Interviewer: What is the target?

Designer: An ArsC family protein from Burkholderiaceae, or possibly one domain of it.

Interviewer: Here is its sequence: MKTPLTVAQLKTLHRQLGRPLRDMVRDNETEFKDLGLSDPATDETAIYAAIAEHPILLQRPIVVVNDKAAIGRPPESIAALFE

And here is the starting design, a 94-residue minibinder: GQNDIADLLLNFFRAYDPSTGFNIQVIDLIFSPEADEEVIREIRRILRVIRRRLRRALRRGRDEIELKVIFLPDKDDEPPFYITIILRRRRRRQ

Computed backbone of the complex, before any changes:
Amino acid sequence: MKTPLTVAQLKTLHRQLGRPLRDMVRDNETEFKDLGLSDPATDETAIYAAIAEHPILLQRPIVVVNDKAAIGRPPESIAALFE
Amino acid sequence: GQNDIADLLLNFFRAYDPSTGFNIQVIDLIFSPEADEEVIREIRRILRVIRRRLRRALRRGRDEIELKVIFLPDKDDEPPFYITIILRRRRRRQ
Repeated sequence: MKTPLTVAQLKTLHRQLGRPLRDMVRDNETEFKDLGLSDPATDETAIYAAIAEHPILLQRPIVVVNDKAAIGRPPESIAALFE
Repeated sequence: GQNDIADLLLNFFRAYDPSTGFNIQVIDLIFSPEADEEVIREIRRILRVIRRRLRRALRRGRDEIELKVIFLPDKDDEPPFYITIILRRRRRRQ
């Protein structure tokens, strides 16, 4: 069973990350290509819905400190969150 | 194993001694039922950076830190793994 992030939670995470939405997507996954998300015309609504339905698409790990987020790849990238 | 993740989190929380003047509140803690060694290593690396930076921020007098950590397994059939922690400075009565 899954406990996926909702679209609302993903939108909050995107705002906290402050980077293009596609940075939140693992674009080397088979599901990314199978869902047609590689098409540049794909709007953000479809991307959020795809991640909510297929959590494996979410880039991870993500660390949130207060209202700012960073992708922890490499782990040292999260250090700026504590400035 | 699952016990390994629990041990990592327990050791992480032990590092925040109540005598430092901070209260720790864990809001969300959802485990993956089965985590492999790669996920455990990734969690350990992230927690090490977090511990080091929290210690520095606490010395600089930060009053409150809300920390959320989102791990997802590499397998689609496993749930996401979340940790939400609030560290809040205990106020003196004045």

Where do they meet?

Designer: The binder's second helix lies against target P61 and the stretch from P75 to F82. Its second strand pairs with the target strand around V64, and the following loop reaches target R26, I56 and R60. All structures and outcomes here are model predictions, untested by experiment.

Interviewer: Each trial is compared with the best design so far, initially the starting one. Take R45Y/L54E, in the binder's second helix, where R45 touches target P75 and L54 touches target F82. Is it worth pursuing for binding?

Designer: No, predicted binding is far worse, with no reliable placement of the binder. A charge against the F82 ring is probably costly, though either mutation could be responsible.

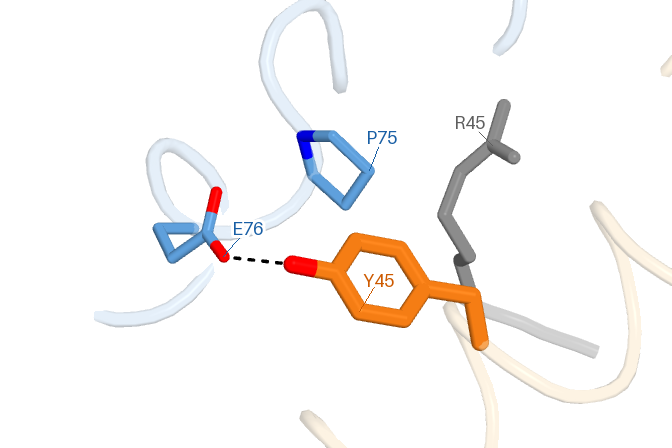
R45Y near target P75 and E76, with the old side chain gray, the new one orange and target residues blue. Here and below, any dashes link polar atoms that lie close in one sampled model; a bond that most other predictions lack is treated as absent in the text.

Interviewer: In I65L/D76P, strand residue I65 grazes target V65 and N66, and loop residue D76 rests against target I56. Does binding go up, down or stay flat?

Designer: Down, in the model. Both replacements keep those contacts, so the cause is unclear.

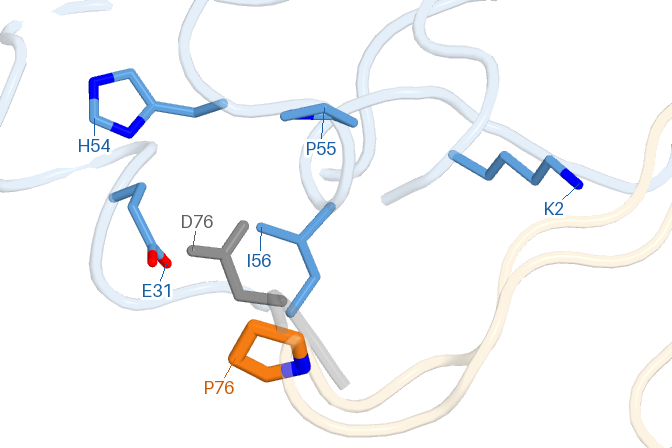
D76P near target H54, P55 and I56.

Interviewer: E66M/F71N changes the binder's strand, where E66 hydrogen-bonds through its backbone to target N66 and F71 leans on target P61. Does the binder become less sticky?

Designer: Yes, less sticky by prediction, and its position becomes uncertain. Small, polar asparagine may cover proline poorly, but the methionine could also contribute.

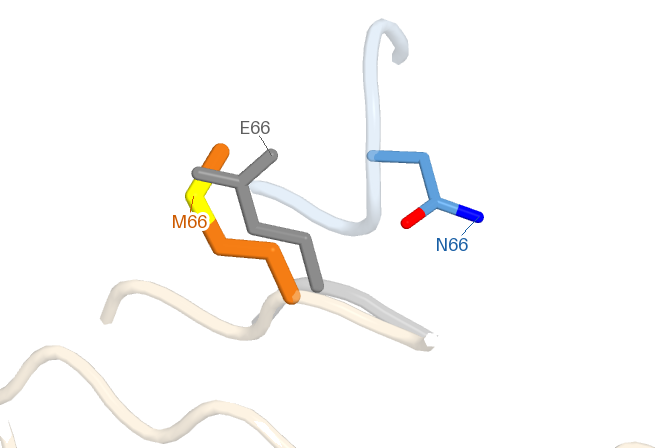
E66M beside target N66.

Interviewer: What about I70F/Y82W? Binder I70 touches target L13 and pairs with the target's I62 backbone, while Y82, on the third strand, hydrogen-bonds to the target's T3 backbone. Worth pursuing?

Designer: No, it is expected to bind worse, and no dependable complex emerges. Both side chains grow, so crowding is plausible.

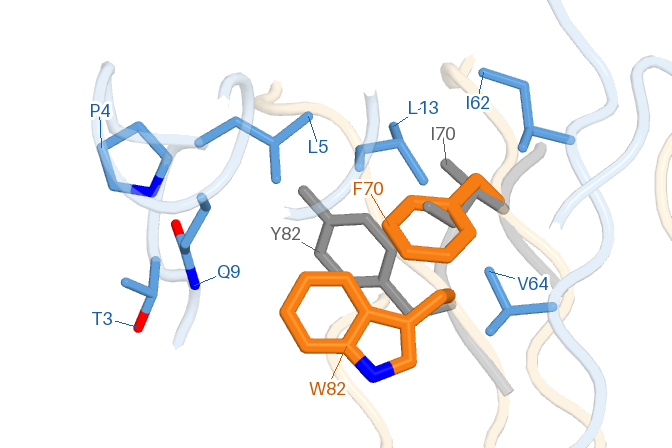
I70F and Y82W near target T3, L5, L13 and I62.

Interviewer: L72E/D76E alters the binder's loop. L72 contacts target L58 and R60, with a backbone hydrogen bond to R60, and D76 contacts target I56. Up, down or flat?

Designer: Predicted binding goes down, with no clear docking arrangement. Glutamate at 72 may suit the nonpolar L58 poorly, though the longer acid at 76 might matter too.

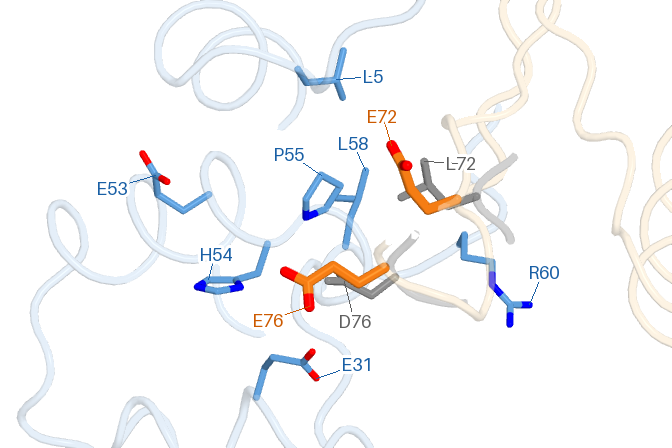
L72E and D76E near target P55, L58 and R60.

Interviewer: In E42L/K68R, helix residue E42 touches target P61 and forms a salt bridge with target R73. Strand residue K68 meets target V64 through backbone bonding and packing. Less sticky?

Designer: Yes, the model has it less sticky. Leucine keeps P61 but cannot make the salt bridge, and arginine retains only the backbone bond. Those losses seem to outweigh new contacts from binder P73 to target R60 and binder P80 to target P4.

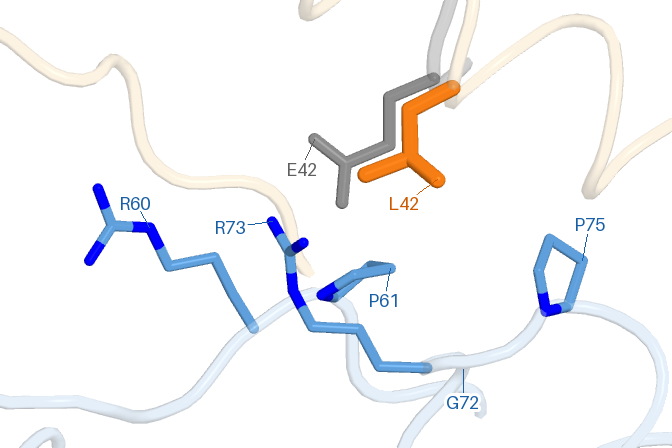
E42L near target P61 and R73.

Interviewer: Next is F31M/L72P, both in binder loops. F31 has no lasting contact with the target, and L72 sits against target L58 and R60. Is this worth pursuing?

Designer: Yes, predicted binding is far better, and it becomes the best design so far. M31 makes no lasting contact either, while P72 keeps the leucine's contacts, backbone bond included. Binder D76 gains a hydrogen bond to target H54, and binder I46 trades target G72 for V63, which binder V69 lets go. Proline may stiffen the loop while staying nonpolar, but an indirect effect of M31 is possible.

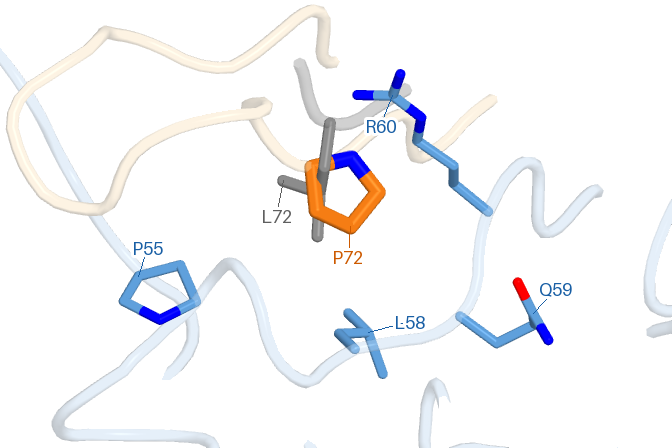
L72P near target L58 and R60.

Interviewer: Building on that, consider K68F/K75F. Binder K68 pairs with and touches target V64, and loop residue K75 brushes target I56. Up, down or flat?

Designer: Sharply down, as computed. F68 keeps both V64 interactions, but F75 finds no stable partner. Binder I46 and I50 lose target V63, and the helix end swaps a hydrogen bond to target F82 for a nearby one to E83. The added rings may shift how the helix sits.

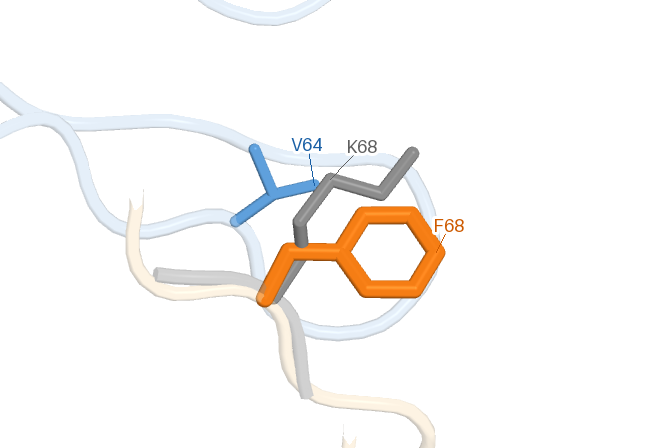
K68F beside target V64.

Interviewer: In E66N/Y82V, binder E66 has its backbone bonds to target N66, and Y82 now rests on target L5. Does it get less sticky?

Designer: No, it is predicted to be about equally sticky, so neither mutation is kept. The asparagine adds a hydrogen bond to target N66, valine loses L5, and binder R60 loses its bond to target F82. These changes may be minor, or may cancel.

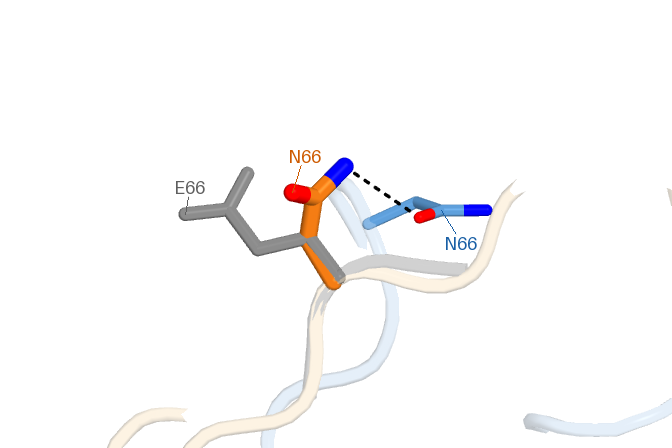
E66N beside target N66.

Interviewer: R45D/R53E replaces two arginines in the binder's helix. R45 touches target P75, and R53 touches target A79 and F82. Worth pursuing?

Designer: Yes, it is predicted to bind better and becomes the best design so far. D45 only skims P75, and E53 keeps both contacts. No new contact explains the gain. Removing positive charge may relieve repulsion within this arginine-rich helix or with the target's arginines.

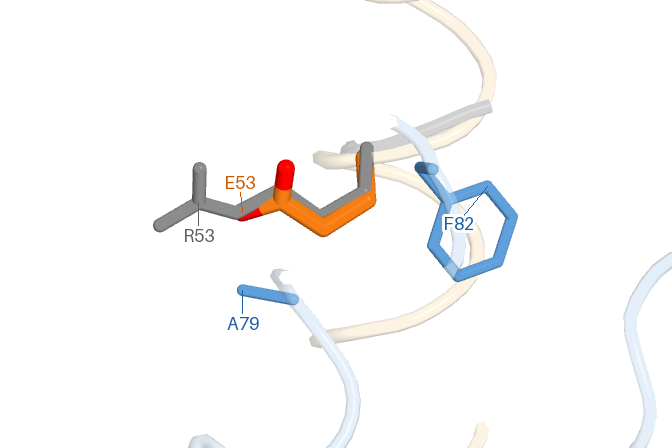
R53E near target A79 and F82.

Interviewer: With those carried forward, take E66N/K68T, where the binder's strand pairs with target N66 and V64. Up, down or flat?

Designer: Essentially flat in the prediction, so it isn't kept. The backbone bonds persist, and threonine still touches V64. Strand pairing uses main-chain atoms, which probably explains the tolerance.

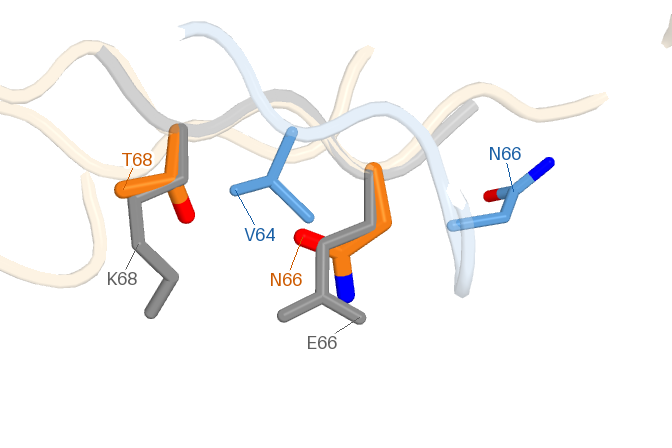
E66N and K68T beside target N66 and V64.

Interviewer: Now D74N/D76R, in the binder's loop. D74 forms salt bridges with target R26 and R60. D76 nestles against target H54, P55 and I56, hydrogen-bonding to H54 and the I56 backbone, but lies near the like-charged target E31. Less sticky?

Designer: Yes, less sticky in the model. N74 still touches and hydrogen-bonds to R60, but both salt bridges go. R76 pairs with E31 and gives up the aspartate's other contacts. One new charge pair apparently cannot repay all that.

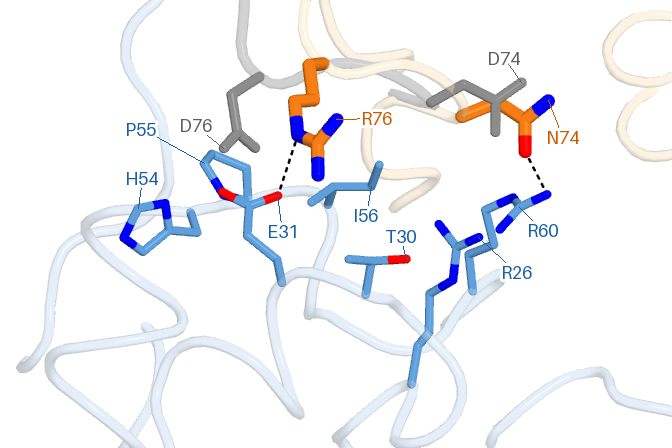
D74N and D76R near target R26, E31, H54 and R60.

Interviewer: In R62Q/I70A, binder loop residue R62 hydrogen-bonds to the target's F82 backbone. Binder I70 touches target L5 and L13 and pairs with I62. Is it worth pursuing?

Designer: No, computed binding is far worse. Glutamine loses the hydrogen bond, and alanine keeps the pairing but reaches neither leucine. Binder V69 regains target V63, yet a hydrophobic hollow is probably left unfilled.

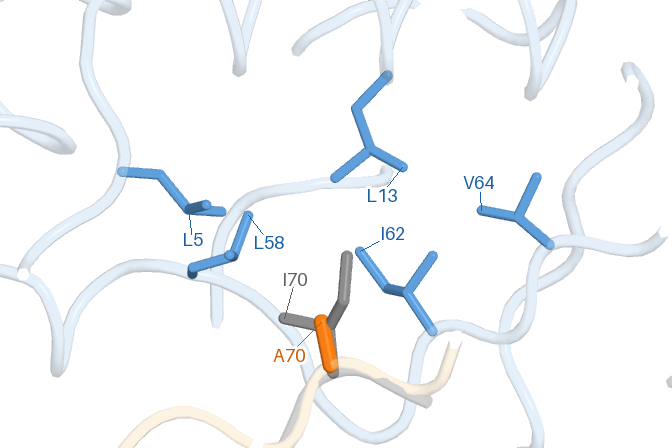
I70A near target L5, L13 and I62.

Interviewer: For F71E/K75M, binder F71 lies against target R60 and P61, and K75 lightly touches target I56. Up, down or flat?

Designer: Far down, by prediction. M75 still just brushes I56. E71 forms a salt bridge with R60, as does binder E38, but E71 loses P61, and binder P72 loses its backbone bond to R60. Other contacts shift too. Charge pairing seems a poor substitute for the ring's packing.

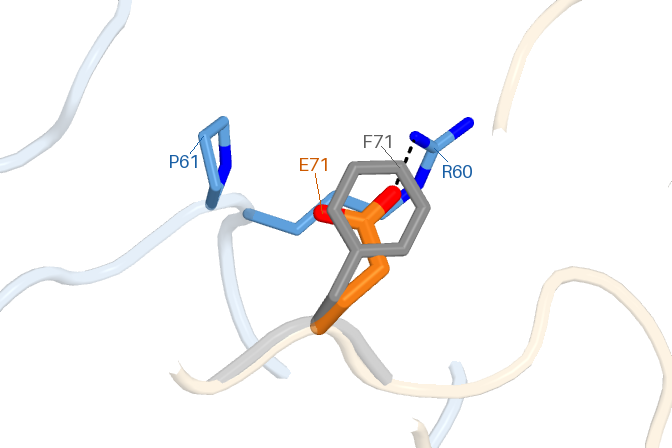
F71E near target R60 and P61.

Interviewer: In I70V/P73W, binder I70 contacts target L5 and L13, and loop residue P73 contacts target P55. Less sticky?

Designer: Yes, it is expected to be less sticky. Valine keeps the backbone pairing but loses both leucines. Tryptophan leaves P55 and only grazes target I56, and binder D76 loses target H54 and P55. Binder A57 gains target F82, but the shorter side chain and disturbed loop probably cost more.

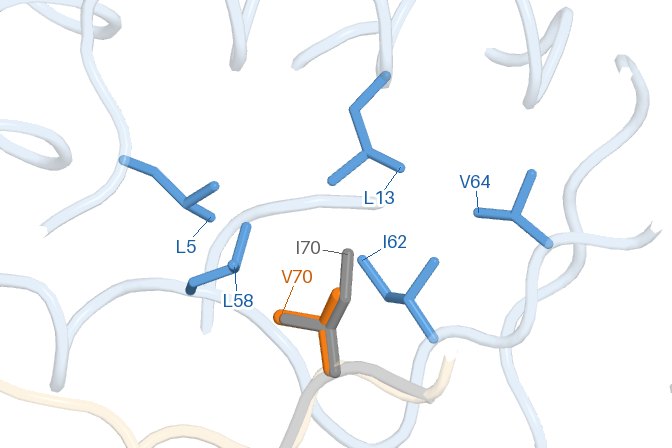
I70V near target L5, L13 and I62.

Interviewer: Then V49F/F71E. Helix residue V49 touches target P75 and I78, and F71 covers target R60 and P61. Worth pursuing?

Designer: No, modelled binding is far worse. F49 keeps its contacts and adds target E76. E71 again trades P61 for a salt bridge, and binder P72 again loses its bond to target R60. The repetition casts suspicion on F71E, though it never appears alone.

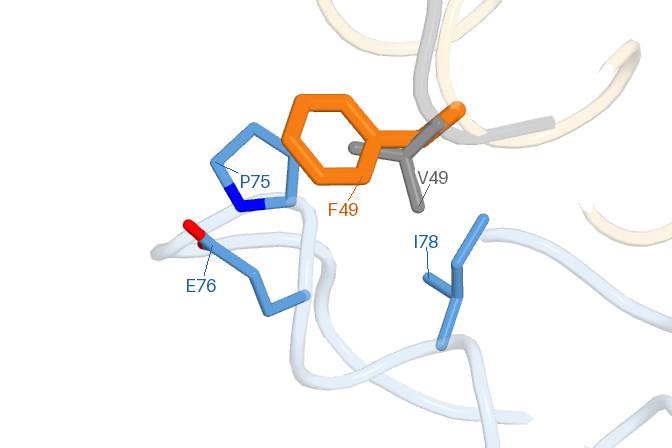
V49F near target P75, E76 and I78.

Interviewer: In I46W/I70W, helix residue I46 contacts target P61, V63, P75 and I78, and I70 sits against target L5 and L13. Up, down or flat?

Designer: Steeply down, in the prediction. W70 keeps its contacts, W46 swaps V63 for target G72, and binder I50 loses target I78 and F82. Despite gains near the helix end, the bulky rings may wedge its middle away.

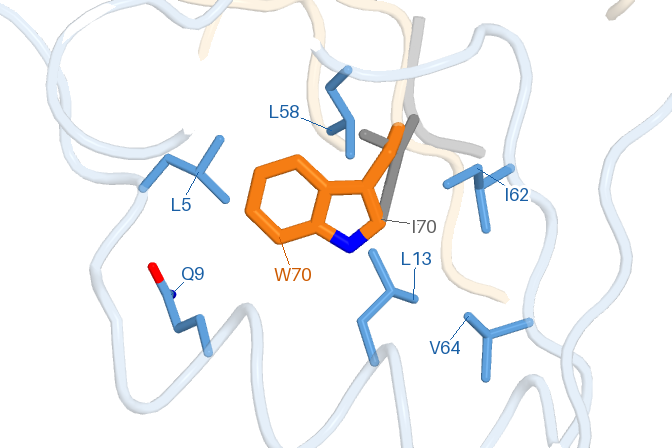
I70W near target L5, L13 and I62.

Interviewer: And N11D/E66Q? N11, in the binder's first helix, has no persistent target contact, and E66 pairs with target N66. Less sticky?

Designer: No, predicted stickiness is about the same, so it isn't kept. D11 stays out of contact, and Q66 preserves the backbone bonds. Position 66 appears not to need its charge.

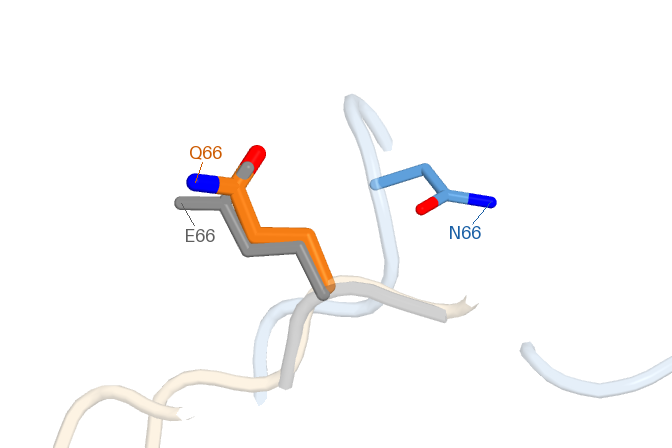
E66Q beside target N66.

Interviewer: Which design is best overall?

Designer: The one carrying F31M/R45D/R53E/L72P. It is predicted to bind far better than the start, with a confidently modelled interface.

Its sequence is: GQNDIADLLLNFFRAYDPSTGFNIQVIDLIMSPEADEEVIREIRDILRVIRRELRRALRRGRDEIELKVIFPPDKDDEPPFYITIILRRRRRRQ

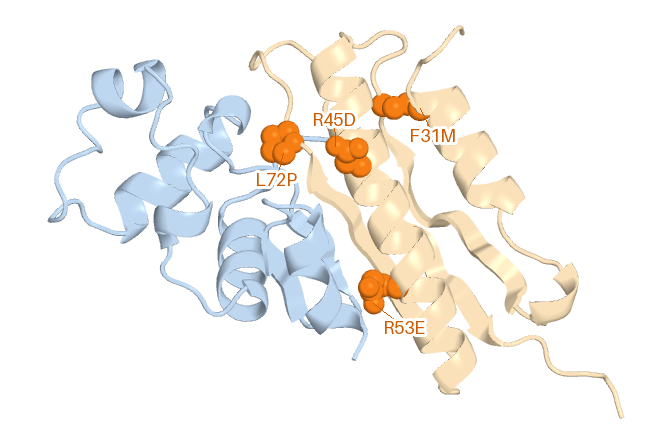
The final complex, with the target pale blue, the binder pale orange and side chains that differ from the start as orange spheres.

Interviewer: So what does this target want from a binder?

Designer: Since mutations come in pairs, single-position advice is inference. The predictions favor a helix with moderately sized hydrophobic residues at binder 46, 49, 50 and 54, covering target P61, V63, P75, I78 and F82. They prefer acids to arginines at 45 and 53, taken together. Beside the helix, they favor a paired strand, with isoleucine at binder 70 against target L5 and L13 and phenylalanine at 71 over target R60 and P61. Binder 66 tolerates several polar side chains, and 68 accepts lysine or threonine.

In the loop, they favor prolines at binder 72 and 73 and aspartate at 76, beside target H54. Binder E42 and D74 supply acids for the target's R26, R60 and R73, and binder R62 bonds to the target's F82 backbone. The predictions argue against shrinking or enlarging position 70, adding bulky rings at 46 or 68, putting acids at 54, 71 or 72, and giving up close packing to gain a salt bridge.